User: An exposed leucine on a helix of a GTP cyclohydrolase 1 type 2 homolog from Bacillota lies between two loops of a nanobody designed against it. These are the sequences.

Target: MKITSILNYLDTIAPLDKCVQQDNIGLIIKGKENIARVAVCLDLTKEAAEYSILSKADLLITHHPVIYEPLYKIESDELIAVISNSIGVICLHTNYDTARLNDVLAQKCFISNTQEIFYENGISLGRTGITEKMSFYDYINKVKTNLDIDKVKITGKIPNKVSKVAVCTGSSGSFADSIKSLDADVFITGELKYDVIKSIAFKGPVIVELGHYESEECFIDDIASLLNEEFPSLDVLKFKKRISSYI

Starting nanobody: EVQLQASGGGLVQAGGSLRLSCAASGSTSNIPSRAWYRQSPGKERELVAKSIGNYIDYADSVKGRFTISNDAAKNTVDLQMNSLKPEDTAVYYCNAVLEDFIPEEADFEYVWGQGTQVTVSS

In silico complex, binder last:
């Protein structure tokens, strides 16, 4: 399979021009032209690079940028590892958040009849909708089980019943003012900095933080499923490893 | 089954050199990754050097002093240790990743060899 065929398909499902400003996405590291094996992960970590090499992947697809700022020097072990083994890297970041990822998270959170929220650069980075009416604790336990999450962080006044739920993958601090005015019982996100939490606590929905990685991990299964369906001859591997744990 | 045997340890004065060797035997000749670890008394086992495809990863404490290399004629992965320090005193272990890999959540199967003692006197 040619790299250009894969990149063109990815552009159709998550257009590369539909992203926040200065988002470093698309083909970031040039590797092999012919792709038989693809690895999918959230981040190019040292372990993800090692996994890609050992599994003989030709291409790595990440959710987070592998180069955030322009580089004058290439000193990163991760970059050197993938480059030295001719492994290409494609990043699907906010283009994927808006095209698919927040819909996937909403589905995993049992939310239906979704509508777009939280616009940046003309694209939506969140979803709001409805769930079967149930107690807050029953709802959150159902979500935690479906996402395989042991603990979540809760901020705000816990509602008796939940039926309106909003989601935003990853860090949602830039939408603090919009969060305060949400018409929702619960807002589920990856993480918020303390200064943001202070400013919005008890002023809108109860806030549930899943963890940044945990809120976006569904990227891996979603993109792997799409690639397997479009390119049945590709061998698509998934690298899932949560960096943090709770005791 | 693949078996690993580490050899070449011993007693050496600070500033000296040793060459460790990790021989592989068993049902496979294609081992995509081999590594050297060490363990000092009362400490956890730590990475020393790892060979993965076309990439070699060294611990910061050994960079420029230690060199990992493959000897295809002997089917070994060697660790050349130069400019040895008393801090390098440890039991040195090698491991390998088996080619019979099931790709899920970095779920590689590792084989560990027996350790070889390196003692660096001041």

How do they meet?

Reply: The structures and binding effects here are all computed, not measured. Numbering runs sequentially along each chain, without an antibody scheme. That leucine is the target's Leu54, flanked by the binder's Ile52 in CDR2 and Phe108 in CDR3. The binder's Lys50 and Asp57 form salt bridges with the target's Glu50 and Lys46, respectively.

User: Take Y55R/P103L/E104D/F108S. The binder's Tyr55 rests on target Ile80 and Ala81, and its Phe108 on target Tyr51 and Leu54. Its Pro103 grazes target Tyr51 and Leu237, and its Glu104 target Lys238. Is this variant predicted to bind less or more avidly than the start?

Reply: Far less avidly, with no reliable pose. Replacing two aromatic rings with polar groups may strip away hydrophobic contact, but no single substitution can be blamed.

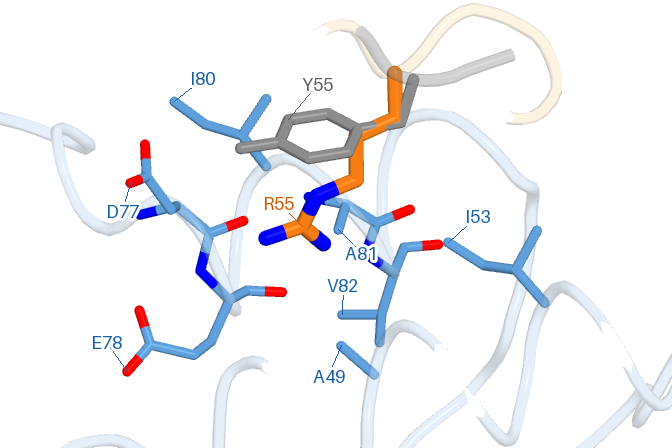
Y55R, with the variant laid onto the earlier pose, near target Asp77, Ile80 and Ala81 (old side chain gray, new one orange, target residues blue). Here and below, any dashes link polar atoms that lie close in one sampled model; some don't hold up in repeat predictions, and the text doesn't count them.

User: K50N/I52V/Y55F/F108Q alters the binder's Tyr55 and Phe108 again, along with its Lys50, paired with target Glu50, and its Ile52, against target Glu50, Ile53 and Leu54. Is it correct that this outperforms the start?

Reply: No, it is predicted to underperform badly, and its placement is uncertain. Losing the salt bridge while thinning the hydrophobic cover on target Leu54 is a plausible cause.

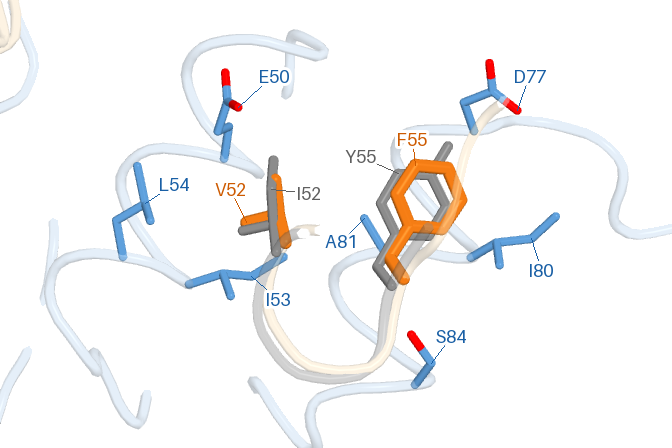
Y55F and I52V near target Glu50, Ile53, Leu54, Ile80 and Ala81.

User: Any binding benefit from F108L alone, replacing the ring that lies against target Tyr51 and Leu54?

Reply: None; it is a predicted liability. The binder's Leu108 still reaches both residues and adds target Glu50, while its Ser33 and Ile102 settle against target Leu54. The patch stays covered, so perhaps a flat ring simply fits it better than a branched chain.

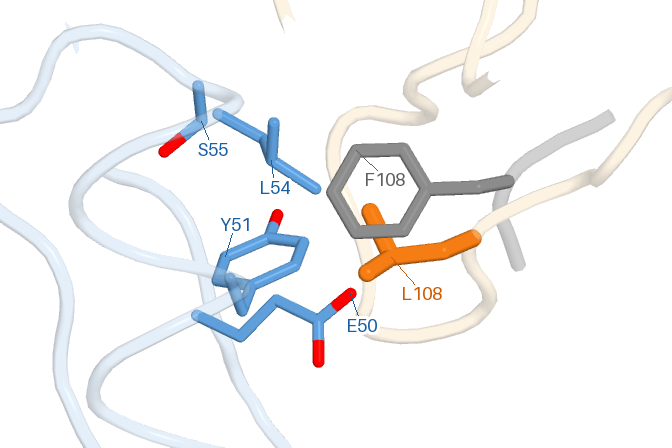
F108L with target Glu50, Tyr51, Leu54 and Ser55.

User: Besides binder Phe108, P32I/F101Y/A106D/F108Y changes Pro32 in CDR1, which brushes target Leu54, and the binder's Phe101 and Ala106, which contact target Ser55 and Phe239, respectively. Does it lose affinity?

Reply: Yes, the predicted loss is large, and no dependable pose emerges. Burying new hydroxyls or a carboxylate without partners could be costly, though the substitutions cannot be separated.

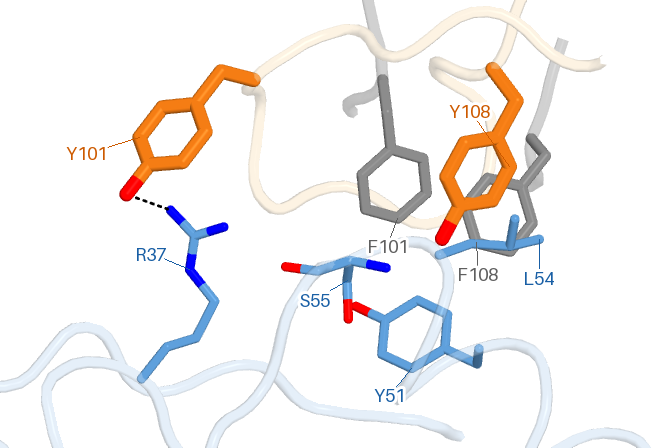
F108Y and F101Y near target Arg37, Tyr51, Leu54 and Ser55.

User: The binder's Ser33 only skims target Leu54. Does S33W bind less or more avidly than the running best, still the start?

Reply: Less avidly, by prediction. The model cannot place this variant with confidence; tryptophan may be too bulky for the space.

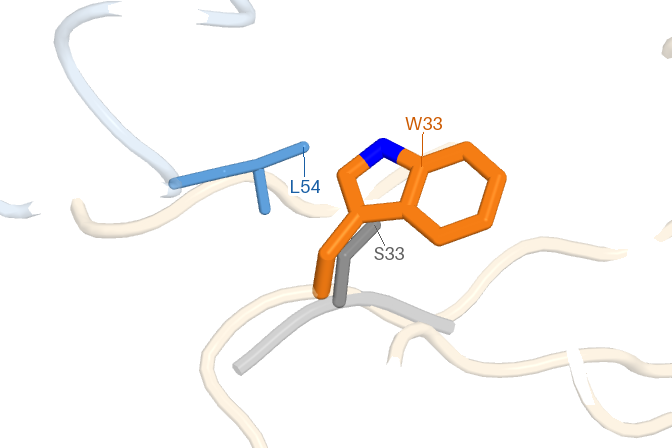
S33W beside target Leu54.

User: Is it correct to say that S33K, at that same lightly touching serine, outperforms the running best?

Reply: Incorrect; it is predicted to fall far short, again without a trustworthy pose. Both replacements are much larger than serine, which suggests crowding, and lysine also brings a charge toward a hydrophobic patch.

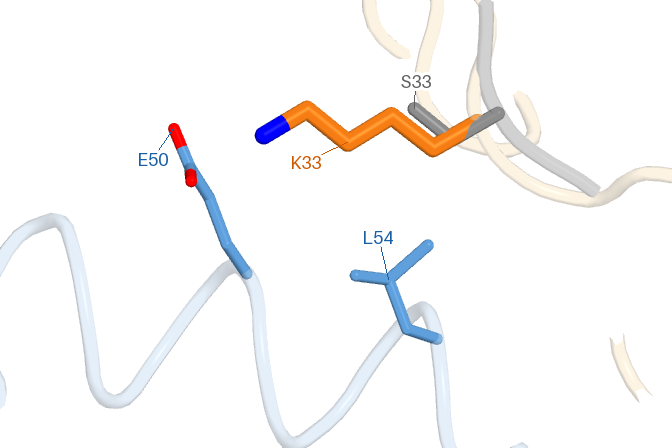
S33K near target Glu50 and Leu54.

User: Any benefit from F108G, which removes the binder's side chain over target Tyr51 and Leu54?

Reply: None; predicted binding weakens. The binder's Gly108 makes no lasting contact, and its Phe101 comes against target Leu54, apparently without making up for the missing ring.

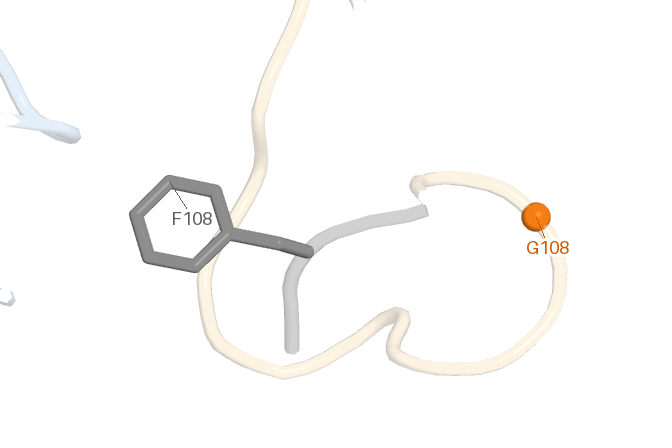
F108G, with the old binder laid onto the new pose and no target residue close enough to be drawn.

User: In CDR3, Glu99 and Glu105 make only glancing contact with target Lys56 and Lys240, respectively. Does E99L/E105N lose affinity?

Reply: No, it gains predicted affinity and becomes the running best. The binder's Leu99 lies against target Lys56, its Asn105 brushes target Phe239, Lys240 and Lys241, and its Ile102 meets target Leu237. Neither glutamate had a salt bridge to lose, and neutral residues may be easier to bury, but the credit belongs to the pair.

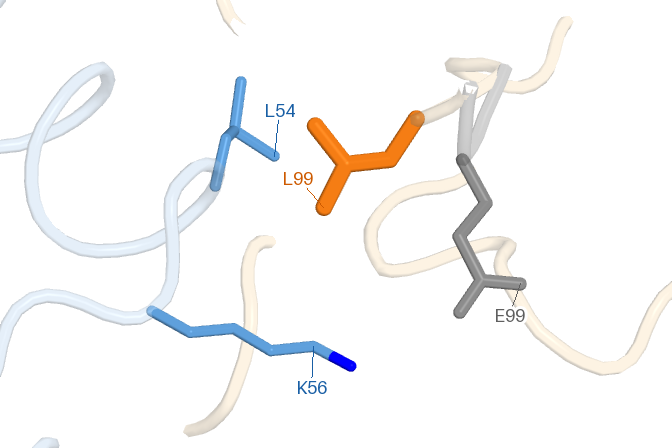
E99L with target Leu54 and Lys56.

User: N105S/F108M replaces that lightly engaged binder asparagine and the ring over target Tyr51 and Leu54. Does it bind less or more avidly than the new running best?

Reply: Far less avidly, the prediction says. The binder's Ser105 has no stable contact, and its Met108 meets target Glu50, Tyr51 and Phe239 but leaves Leu54. Its Ile102 also lets go of target Leu237. This fits a preference for phenylalanine at 108, although the serine may contribute.

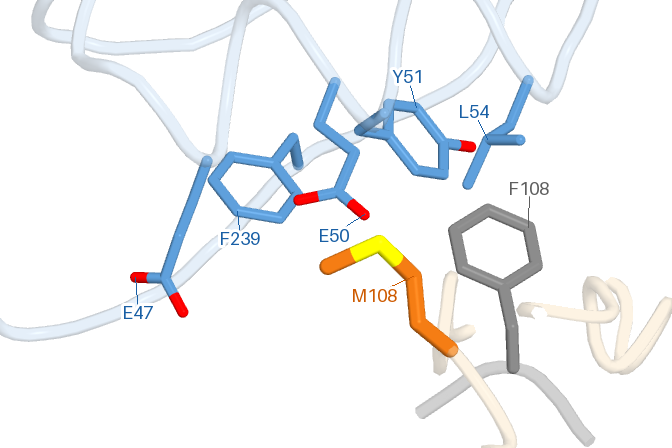
F108M with target Glu47, Glu50, Tyr51, Leu54 and Phe239.

User: The binder's Leu99 leans on target Lys56. Is it correct that L99P outperforms the running best?

Reply: Incorrect; predicted performance is on par, so leucine stays. Proline makes no persistent contact, suggesting that touching target Lys56 matters little. The earlier gain may owe more to shedding negative charge or to binder Asn105.

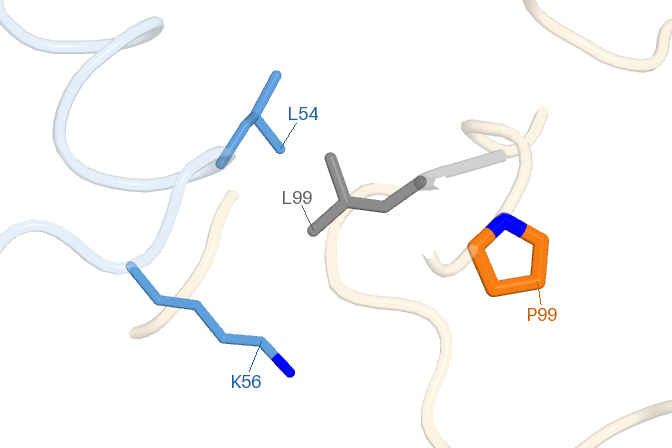
L99P near target Leu54 and Lys56.

User: In the running best, Lys50 pairs with target Glu50, and Pro103 has a backbone hydrogen bond to target Tyr51. The binder's Gly53 grazes target Ile53 and Asn85, and its Asn105 target residues 239 to 241. Any benefit from K50W/G53Y/P103S/N105I?

Reply: None; it is a severe predicted liability with no settled pose. The salt bridge is no longer possible and two large rings may crowd CDR2, but the cause is unresolved.

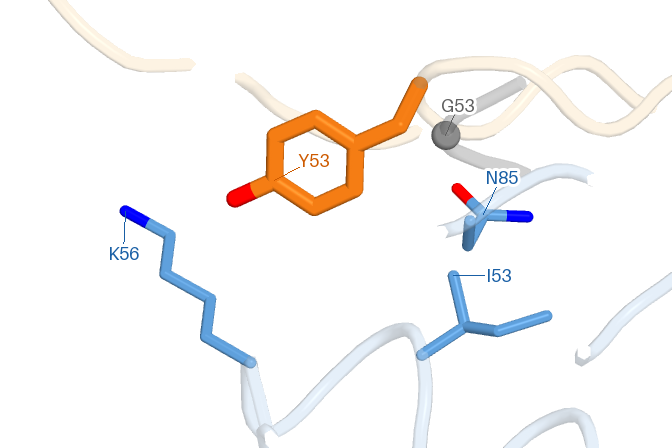
G53Y near target Ile53, Lys56 and Asn85.

User: The binder's Pro32 now sits against target Leu54. Does P32V lose affinity?

Reply: No, predicted affinity rises, and this becomes the running best. Valine keeps that contact while CDR3 adjusts: Leu99 gains target Ser55, and Phe101 gains target Arg37 and Leu237. The binder's Val97 leaves target Leu54 and its Ile102 leaves target Leu237. Releasing proline's backbone constraint may let the loops settle better.

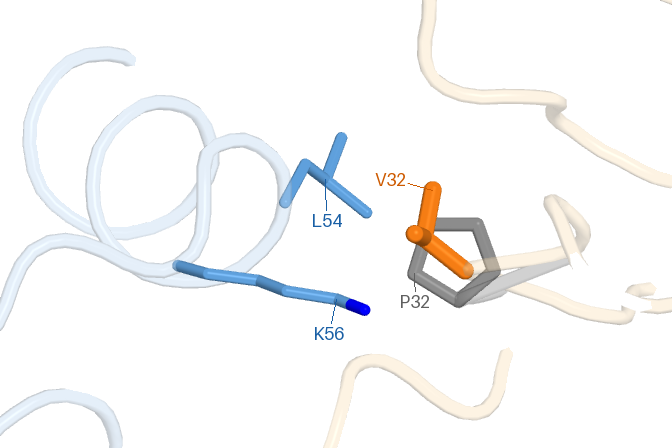
P32V with target Leu54 and Lys56.

User: The binder's Asn54 rests on target Ser84 and hydrogen-bonds to its backbone, while its own backbone bonds to target Asn85. Binder Leu99 contacts target Ser55 and Lys56. Does N54Y/L99T bind less or more avidly?

Reply: Less avidly, as modelled. The binder's Tyr54 lies against target Ser84 and Asn85 and keeps the bond to Asn85, but loses the one to Ser84. Its Thr99 merely brushes target Leu54, its Phe101 leaves target Arg37 and Leu237, and its Tyr55 loses a hydrogen bond to target Asp77. Since proline was tolerated at 99, losing the asparagine is the likelier cause, though that is not isolated.

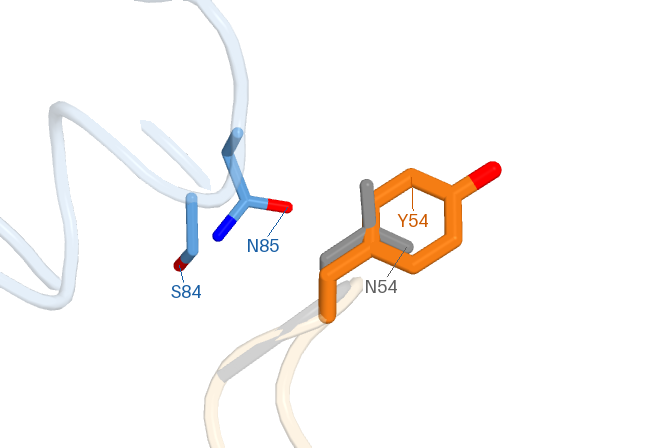
N54Y with target Ser84 and Asn85.

User: V32A/K50L/L99F/F101I changes the binder's contacts with, in order, target Leu54, Glu50, Ser55 and Lys56, and Arg37 and Leu237. Is it correct that it outperforms the running best?

Reply: Incorrect; it is predicted to do far worse and has no convincing pose. Leucine cannot pair with target Glu50, and alanine offers target Leu54 less surface; either could contribute.

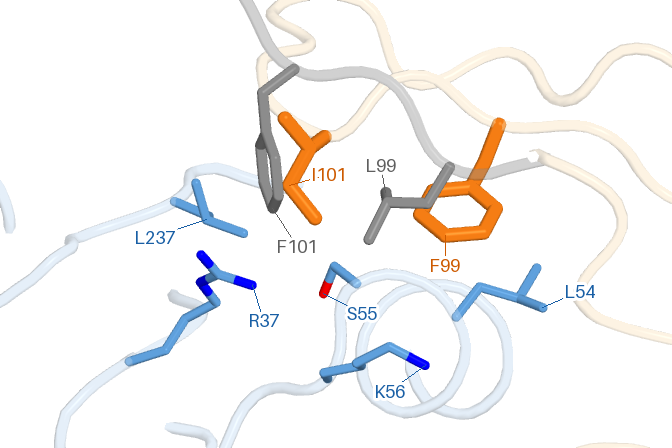
F101I and L99F near target Arg37, Leu54, Ser55, Lys56 and Leu237.

User: The binder's Glu104 now holds target Lys238 through a salt bridge and a hydrogen bond between backbones. Any benefit from E104N?

Reply: Yes, a predicted benefit, and it is carried forward. The binder's Asn104 makes a backbone hydrogen bond to target Asp235 and bonds to the backbone of target Val236, while its Ala106 reaches target Leu237. The salt bridge goes, as do the binder's hydrogen bonds to target Asp77 and, from Ala106, to target Tyr51. An exposed salt bridge is often worth little, and an amide, able to donate as well as accept hydrogen bonds, may suit this strand better.

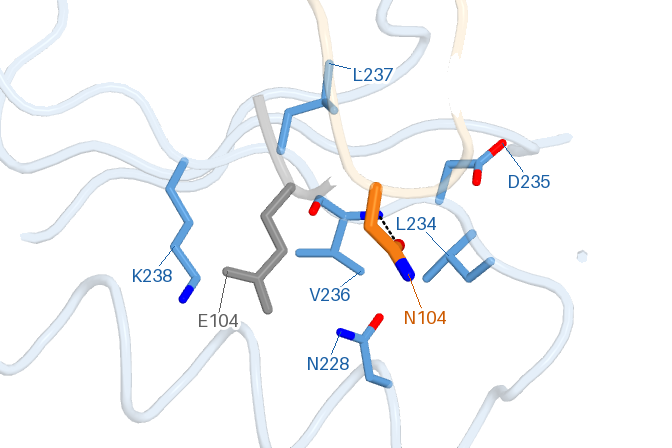
E104N with target Asp235, Val236, Leu237 and Lys238.

User: The binder's Ile52 contacts target Glu50, Ile53 and Leu54, its Val97 grazes target Leu54, its Phe101 rests on target Arg37, and its Asp107 has no regular partner. Does I52L/V97I/F101L/D107L lose affinity?

Reply: No, it gains predicted affinity and takes over as the running best. The binder's Leu52 keeps those contacts and adds a backbone hydrogen bond to target Asn85. Its Ile97 presses on target Leu54, its Leu101 spans target Arg37 and Leu237, and its Leu107 remains unengaged. Binder Asn104 trades target Asp235 for Lys238, and binder Tyr55 regains target Asp77. Closer hydrophobic fit is a reasonable explanation, but only for the set as a whole.

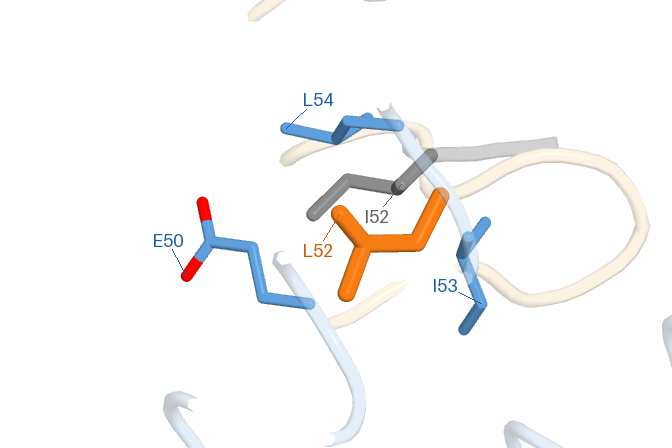
I52L with target Glu50, Ile53 and Leu54.

User: The binder's Lys50 still forms its salt bridge with target Glu50. Does K50R bind less or more avidly than the running best?

Reply: About equally avidly in the prediction, so lysine stays. Arginine only skims target Glu50, and binder Ile97 loses target Leu54. The contacts don't explain the tie, though a nearby positive charge may be enough.

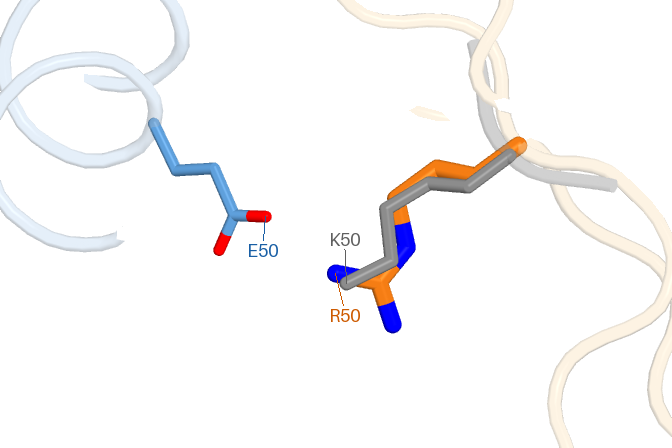
K50R beside target Glu50.

User: Which design is best overall?

Reply: The one carrying P32V/I52L/V97I/E99L/F101L/E104N/E105N/D107L. It is predicted to bind far better than the start, with a confidently modelled interface.

Final nanobody: EVQLQASGGGLVQAGGSLRLSCAASGSTSNIVSRAWYRQSPGKERELVAKSLGNYIDYADSVKGRFTISNDAAKNTVDLQMNSLKPEDTAVYYCNAILLDLIPNNALFEYVWGQGTQVTVSS

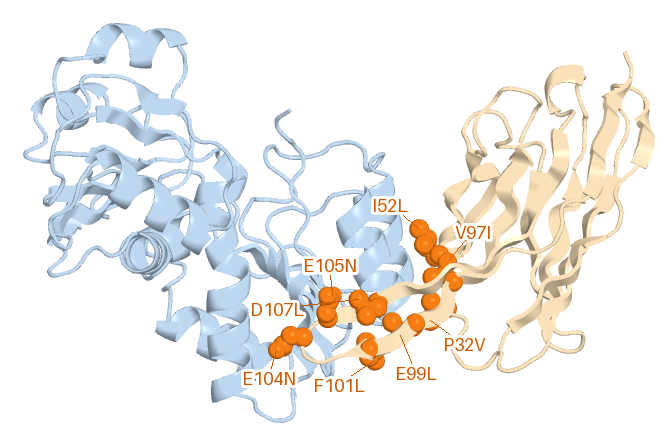
The whole final complex, target pale blue and binder pale orange, with side chains that differ from the start as orange spheres.

User: What does this target want from a binder?

Reply: The predictions favor hydrophobic cover around target Leu54: aliphatic side chains at binder positions 32, 52 and 97, and phenylalanine at 108, which also meets target Tyr51 and Ser55.

In CDR2, the favored design has a positive charge at 50 facing target Glu50, Asn54 bonded to target Ser84 and Asn85, Tyr55 against target Asp77, Ile80 and Ala81, and Asp57 paired with target Lys46. These rest mostly on modelled contacts and combined substitutions.

In CDR3, the predictions favor fewer acidic residues. Binder Asn104 bonds along the strand at target Val236 and Lys238, binder Asn105 and the Ala106 backbone bond to target Tyr51, and binder Leu101 covers target Arg37 and Leu237. Binder position 99 accepts leucine or proline.

They argue against large side chains at binder position 33 and against replacing its Phe108. Every variant that removed the positive charge at 50 also fared badly, though always alongside other substitutions.